Interviewer: The target is an eL8/eL30/eS12/Gadd45 domain-containing ribosomal protein from Staphylococcus felis, possibly just one domain: MNHQSFLNFLGIAMRAGKVKTGEAVILTELKKKQLKLVLIAKDASKNTQHQMINKCNTYQIPYRIVCDRFELGNALGKSARVNVGITDQGFAKKLISMIDE

The starting binder is a nanobody: QVQLQESGGGLVQAGESLRLSCAASGGISRFQEMGWFRQAPGKEREFVASIVLEVDYTYAMDFVKGRFTISRDNSKNTLYLQMNSLKPEDTAVYYCAAARYLGGRLTPERVDYWGQGTQVTVSS

Modelled complex:
């Protein structure tokens, strides 16, 4: 994966209003099936990672474990983030393709 | 070529245990998720349990929860399925599965590599 290209595109998704962050917000959007992808930081605690994976599997939402919390936060113009939700299918598919390359 | 080779199947009585092994040629580090599926005669292949290797997240279907445990040994490049309290309805061919990429629940569509299967027969 080209890290810089991925993080740049994540920033574009944020500016387009297609990104949610914050655990409570992401859990709410998961229950509504408004999320198309969840990104989980590699340096999140094991408990945080497992809880989010469990929720994504429960609501059948794709997820990826990528980057560290500071990379994710900086891409969004925010402080550290361990969970990032994508609400748009087109942005989600592109991000997945960049990760899976 | 990646090959998954199952072993440990056989004939056992109800209530007994078996441990299935799946050896991955070339190692398991190239996969992000591994799991077990099974197929009974006349039925479709069904998901049993999986593990997300990077974070050791395991999931098992309700019909085996509490009885089957998935685990792995990186030094031996091997995935295990410990099957306890076996029932006649557990009779099936068991397949090891590996996926290069993460997703939601492991499904046959997501599986990149299948093993050849090992028969488990549970008699009453």
């Amino acid at each position: 994966m080209n890290h810089q290209s991925f993080l740049n595109f994540l920033g574009i998704a944020m500016r387009a209003g297609k990104v949610k962050t914050g655990e409570a917000v992401i859990l709410t959007e998961l229950k509504k099936k408004q999320l198309k992808l969840v990104l989980i930081a590699k340096d999140a605690s094991k408990n945080t990672q497992h809880q989010m994976i469990n929720k994504c599997n429960t609501y059948q939402i794709p997820y990826r474990i990528v980057c560290d919390r500071f990379e994710l936060g900086n891409a969004l113009g925010k402080s550290a983030r361990v969970n990032v939700g994508i609400t748009d299918q087109g942005f989600a598919k592109k991000l997945i393709s960049m990760i899976d390359e | 070529q990646v090959q998954l080779q199952e072993s440990g199947g056989g004939l056992v009585q109800a209530g007994e245990s078996l441990r299935l092994s799946c050896a991955a040629s070339g190692g398991i580090s190239r996969f992000q998720e591994m799991g077990w599926f099974r197929q009974a005669p006349g039925k479709e292949r069904e998901f049993v349990a999986s593990i997300v290797l990077e974070v050791d997240y395991t999931y098992a279907m309700d019909f085996v929860k509490g009885r089957f445990t998935i685990s792995r040994d990186n030094s031996k490049n091997t995935l295990y399925l410990q099957m306890n309290s076996l029932k006649p309805e557990d009779t099936a061919v068991y397949y090891c599965a590996a996926a290069r990429y993460l997703g939601g629940r492991l499904t046959p569509e997501r599986v990149d590599y299948w093993g050849q299967g090992t028969q488990v027969t549970v008699s009453s």

How does it sit?

Designer: Every complex here is a computed model, and every outcome a prediction rather than a measurement. Numbering is sequential along each chain, with no antibody scheme. In the binder's CDR2, V55 and Y57 lie against a target helix around H50. In CDR3, L102 meets the target's Y63–I65 strand, while Y101 and R105 hydrogen-bond to target D100 and N57, respectively.

Interviewer: The first step makes the binder replacements V52M and V55H. What happens?

Designer: The variant is predicted to bind far more weakly than the start, our reference. V52 grazed target Y63 and I65, and V55 rested against H50 and I65. No reliable pose emerges, so crowding by the larger side chains is only a guess.

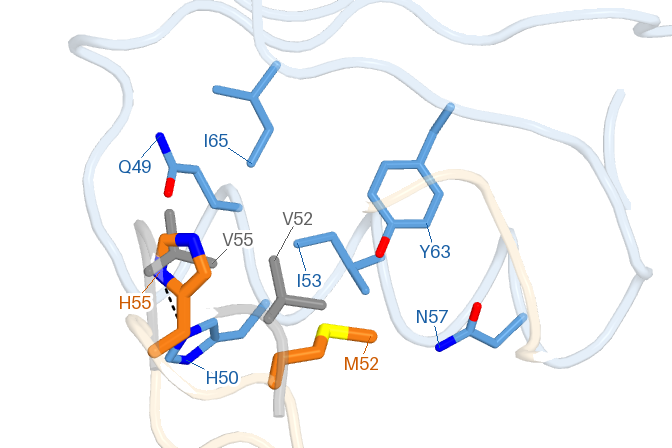
V55H and V52M near target H50, Y63 and I65, with old side chains gray, new ones orange and target residues blue. The close-ups each come from a single predicted structure, whose polar contacts are dashed; the text follows the consensus of the predictions, so the two can differ.

Interviewer: What about Y57L, Y101R and L102V?

Designer: The predicted effect is strongly negative. These alter three contacts at once, with the target's helix, D100 and strand. The model cannot settle on a placement, and no single replacement can be blamed.

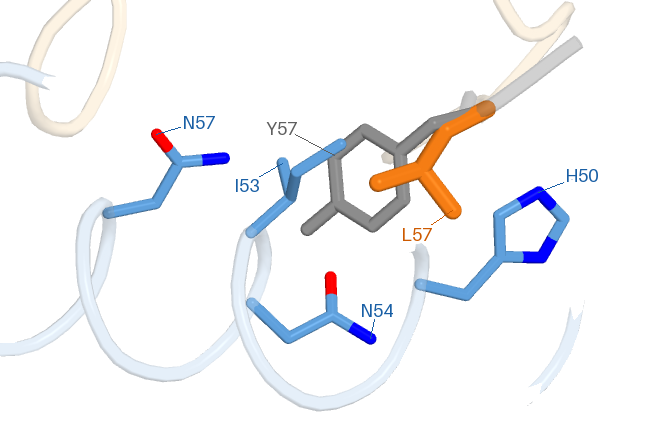
Y57L beside target H50, I53 and N54.

Interviewer: And I28T, A99L and Y101R?

Designer: Far inferior by the score, with an uncertain pose. Of the three, only Y101 had a steady contact. Arginine might seem to suit the target's acidic D100, but this combination shows no benefit.

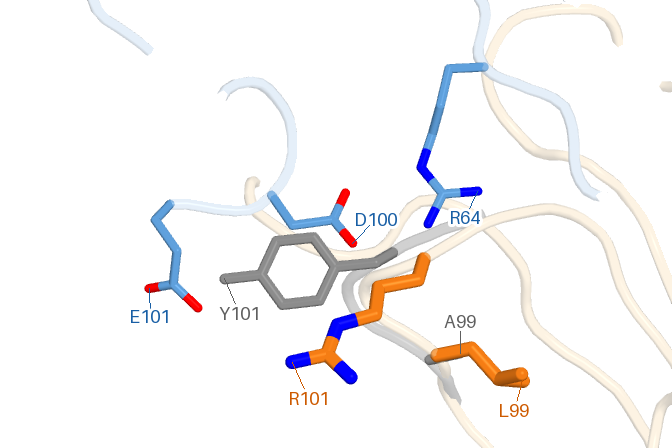
Y101R and A99L near target R64, D100 and E101.

Interviewer: Next come Y59W and Y101H.

Designer: This one is predicted to bind more tightly and becomes the reference. Y59 had no steady contact, whereas tryptophan reaches target N54, N57 and T58. H101 still touches target D100 but lacks tyrosine's hydrogen bond to its backbone. The broad indole plausibly helps by covering more helix, though neither replacement is tested alone.

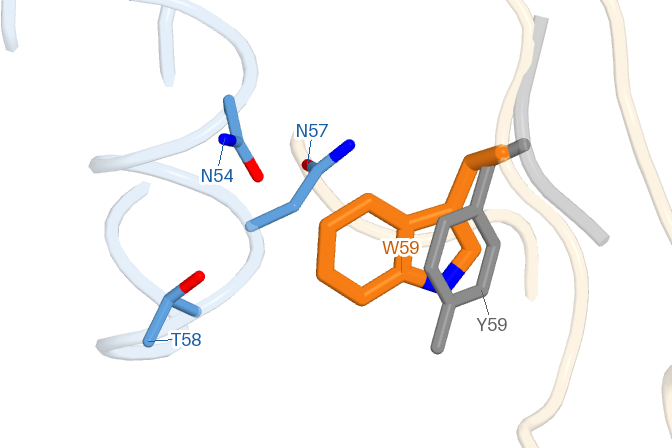
Y59W beside target N54, N57 and T58.

Interviewer: What do Y57F and H101K do?

Designer: Their predicted effect is positive, and both carry forward. Y57 had already lost its hydrogen bond to target N54, and phenylalanine keeps the packing on H50, I53 and N54. Lysine brings a positive charge near target D100, though without a modelled salt bridge. Elsewhere, binder E54 gains a salt bridge with target K42, and binder R105 a backbone hydrogen bond to target Q60.

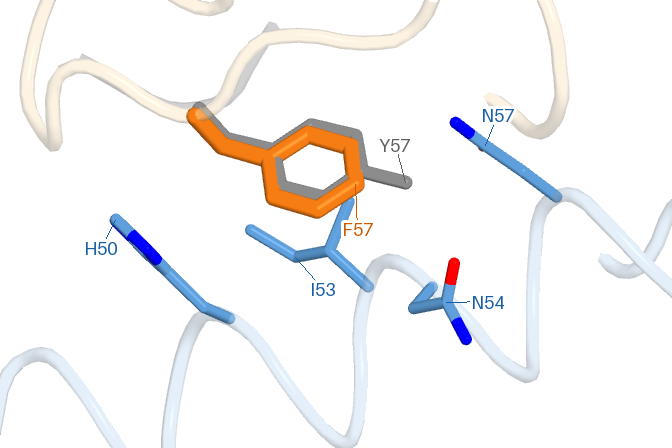
Y57F against target H50, I53 and N54.

Interviewer: How about V55L, L102I and G103L?

Designer: Predicted binding is much weaker, and no dependable complex forms. V55 and L102 both leaned on target I65, while G103 skimmed the stretch from I61 to R64. The first two replacements stay hydrophobic, so shape or lack of room may be the trouble.

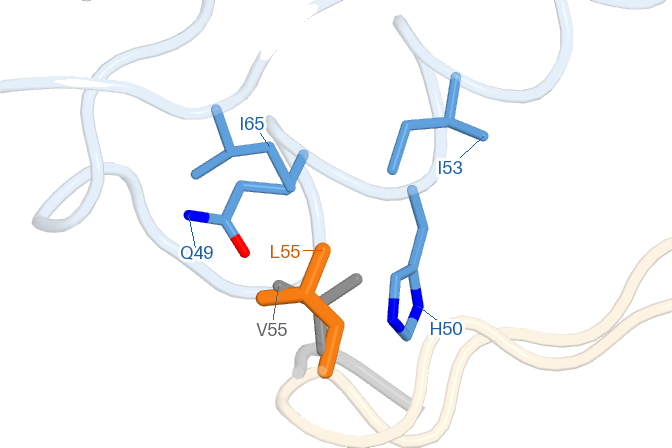
V55L near target Q49, H50 and I65.

Interviewer: And L102S, G103S and T107R?

Designer: By the score they are greatly inferior, with no clear pose. Serine probably cannot match leucine's nonpolar contact with target Y63 and I65. However, the neighboring glycine also changes, as does T107, which only brushed target Q60.

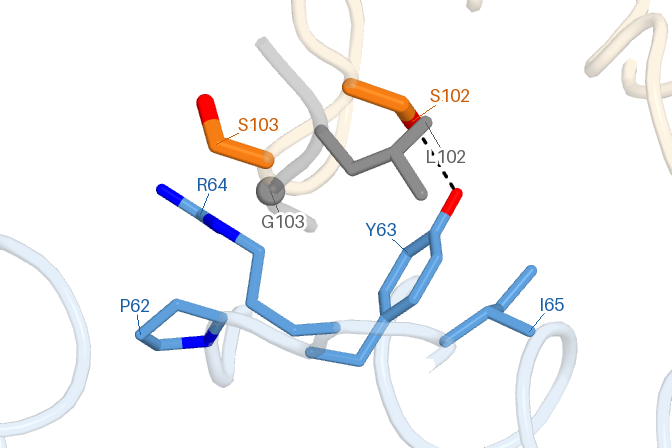
L102S and G103S along target P62 to I65.

Interviewer: What follows from I28T, G104N and R105V?

Designer: Tighter predicted binding, making this the reference. G104 only skirted the target, but asparagine packs against its Q60 and I61 and hydrogen-bonds to the Q60 backbone. V105 keeps arginine's packing and backbone bond with target N57, while dropping the bond to Q60. Binder G103 gains a backbone-to-backbone bond with target Y63. Position 28 makes no steady contact either way, so I suspect the gain comes from a better seated CDR3.

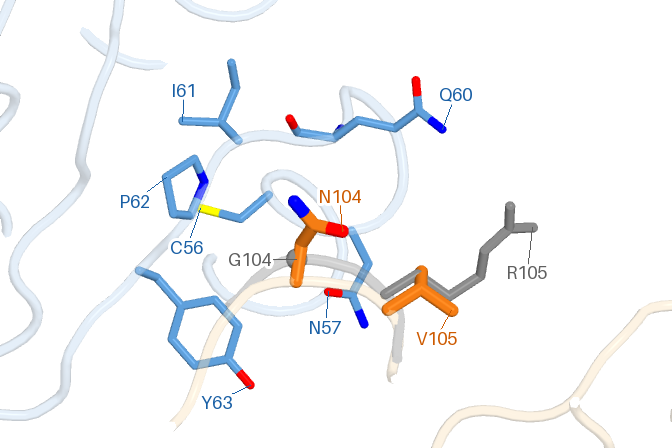
G104N and R105V beside target N57, Q60, I61 and Y63.

Interviewer: Then L102D and N104F?

Designer: The predicted effect is sharply negative, and the placement is unresolved. Aspartate puts a charge where leucine met target Y63 and I65, and phenylalanine cannot donate asparagine's hydrogen bond. Either could be costly.

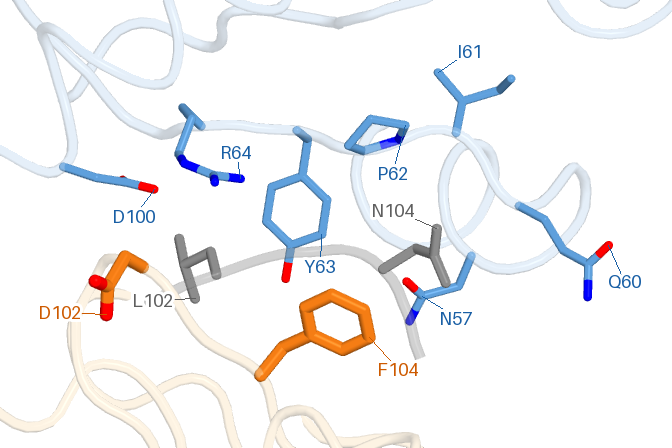
N104F and L102D laid onto the earlier pose, near target Q60, I61 and Y63.

Interviewer: What of F57L and W59T?

Designer: They are predicted to bind far more weakly. Leucine keeps target H50 and I53 but loses N54, and threonine loses tryptophan's hold on the helix. Binder N104 trades its hydrogen bond to Q60 for bonds to target C56, N57 and I61, while binder G103 loses its bond. The new bonds apparently don't make up for the losses.

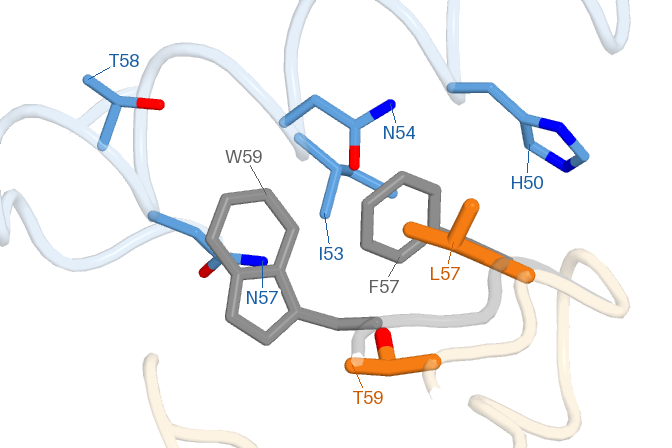
F57L and W59T along target H50, I53, N54 and N57.

Interviewer: And V52L, W59H and N104Q?

Designer: Much inferior by the score, without a trustworthy pose. Histidine offers the target helix less surface than tryptophan, and glutamine's extra carbon may misplace the amide that bonded to target Q60. The larger residue at 52 is another suspect.

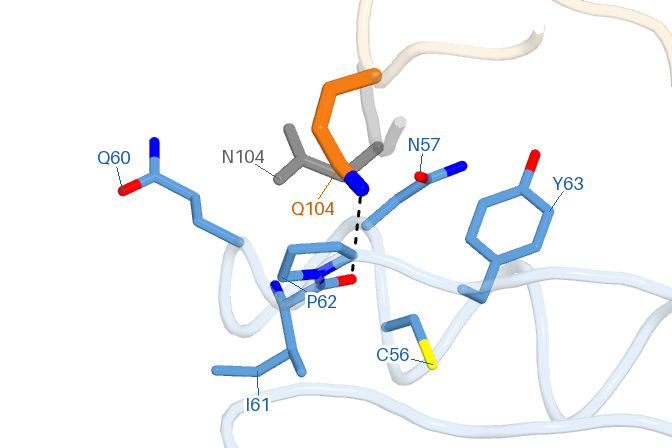
N104Q near target Q60, I61 and P62.

Interviewer: F57Y and K101Y restore two starting residues. With what result?

Designer: A large negative effect is predicted. Y57 regains its hydrogen bond to target N54, and Y101 touches target D100 as lysine did. But binder W59 comes off the helix, G103 loses its bond to target Y63, and N104 gains hydrogen bonds. The cost may lie in how the neighbors rearrange.

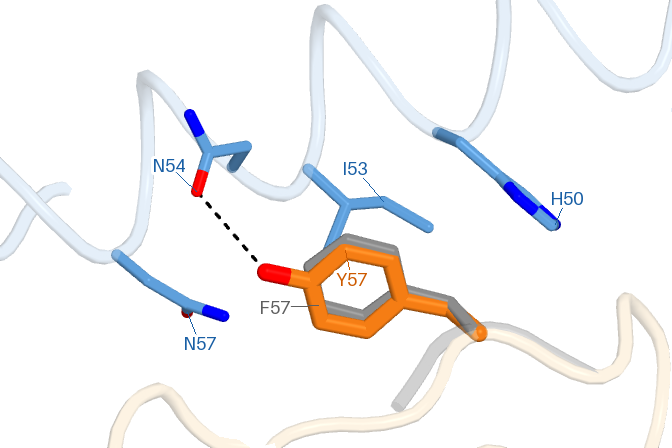
F57Y beside target H50, I53 and N54.

Interviewer: What about F57I, W59Y and N104S?

Designer: Binding is expected to be much weaker. Isoleucine touches target Q49 instead of N54, and binder V55 leaves H50, bonding to target K46 instead. Y59 keeps tryptophan's partners, while serine packs on target Q60 and I61 without the hydrogen bond. Both loops seem less well anchored.

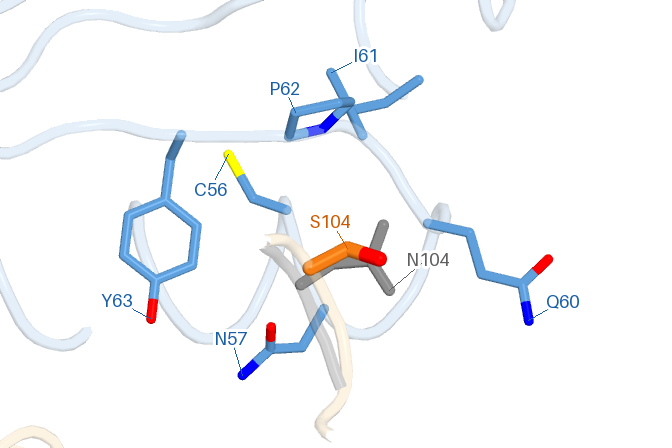
N104S beside target Q60 and I61.

Interviewer: And V52D, V55H and F57L?

Designer: The score rates this far inferior, and the model finds no convincing arrangement. V55 and F57 both lay against target H50, so that patch changes twice, while aspartate may bring an unwelcome charge near target I65.

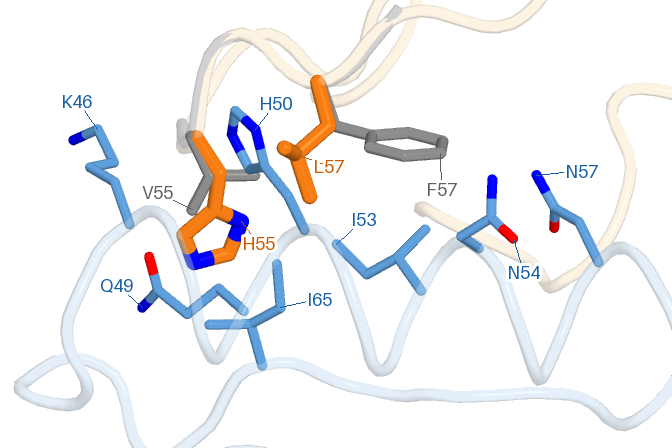
F57L and V55H laid onto the earlier pose, near target H50, I53 and I65.

Interviewer: How do D56I and L102W fare?

Designer: Their predicted effect is heavily negative, leaving the pose undetermined. D56 hardly touched target H50. Tryptophan may be too bulky for leucine's place against target Y63 and I65, though the pair cannot be separated.

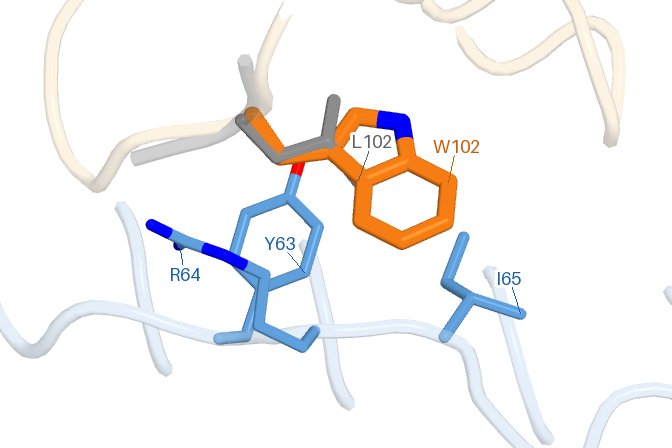
L102W laid onto the earlier pose, near target Y63, R64 and I65.

Interviewer: And V52W, F57H and W59Q?

Designer: Far weaker binding is predicted, with no credible pose. Both rings on the target helix give way to more polar residues, and position 52 grows greatly. Lost packing and crowding are both plausible.

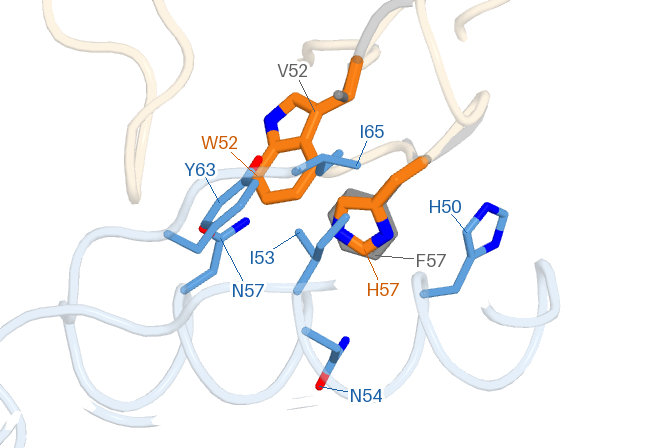
F57H and V52W laid onto the earlier pose, near target H50, I53 and Y63.

Interviewer: What happens with V52A and V55P?

Designer: The variant is far inferior by the score, and the binder shifts. A52 has no steady contact. Proline, which has no backbone NH, only grazes target H50, where valine packed and hydrogen-bonded. Binder F57, W59 and K101 all lose contacts, although N104 gains some along target I61 to Y63. Since larger residues at 52 and 55 also featured in inferior variants, these positions may need a close fit.

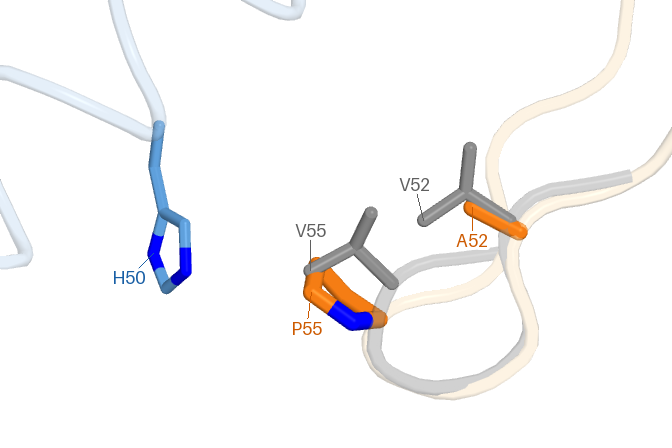
V55P and V52A near target H50, with the old binder laid onto the new pose.

Interviewer: And D56K, F57L and V105I?

Designer: The predicted effect is again strongly negative. They reverse a charge near target H50, remove a ring from the helix and enlarge the residue against target N57. With no secure pose, the contacts cannot say which matters.

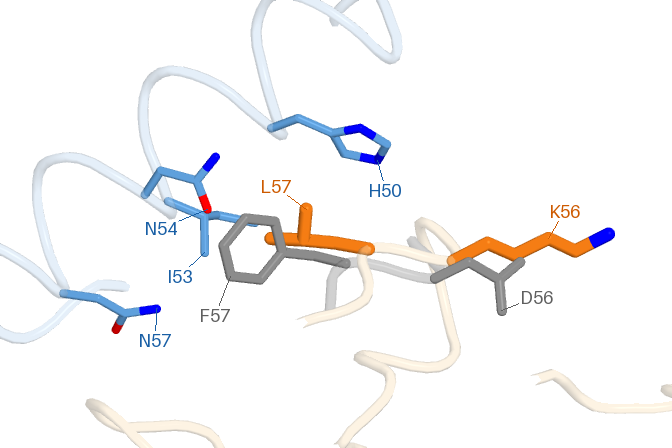
F57L and D56K near target H50, I53 and N54.

Interviewer: Which design comes out best?

Designer: The reference carrying I28T, Y57F, Y59W, Y101K, G104N and R105V. It is predicted to bind far more tightly than the start, with a confidently modelled interface.

Its sequence is: QVQLQESGGGLVQAGESLRLSCAASGGTSRFQEMGWFRQAPGKEREFVASIVLEVDFTWAMDFVKGRFTISRDNSKNTLYLQMNSLKPEDTAVYYCAAARKLGNVLTPERVDYWGQGTQVTVSS

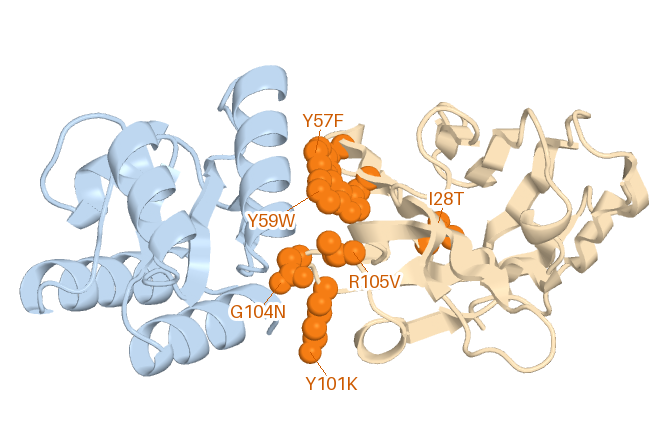
The final complex, target pale blue and binder pale orange, with side chains that differ from the start as orange spheres.

Interviewer: So what does this target want from a binder?

Designer: Along the target's H50–N57 helix, the predictions favor a compact valine at binder position 55 and broad aromatic rings, F57 and W59. At the target's Q60–I65 loop and strand, they favor binder L102 for nonpolar packing, G103 for a close backbone approach, N104 for a short hydrogen-bonding side chain, and V105 against target N57. Binder E54 and K101 offer complementary charges to target K42 and D100.

They disfavor resizing binder V52 or V55, giving up the rings at 57 and 59, or replacing L102 or G103, and extra hydrogen bonds appear not to repay lost packing. Every step combines replacements, so each single-position preference remains an inference.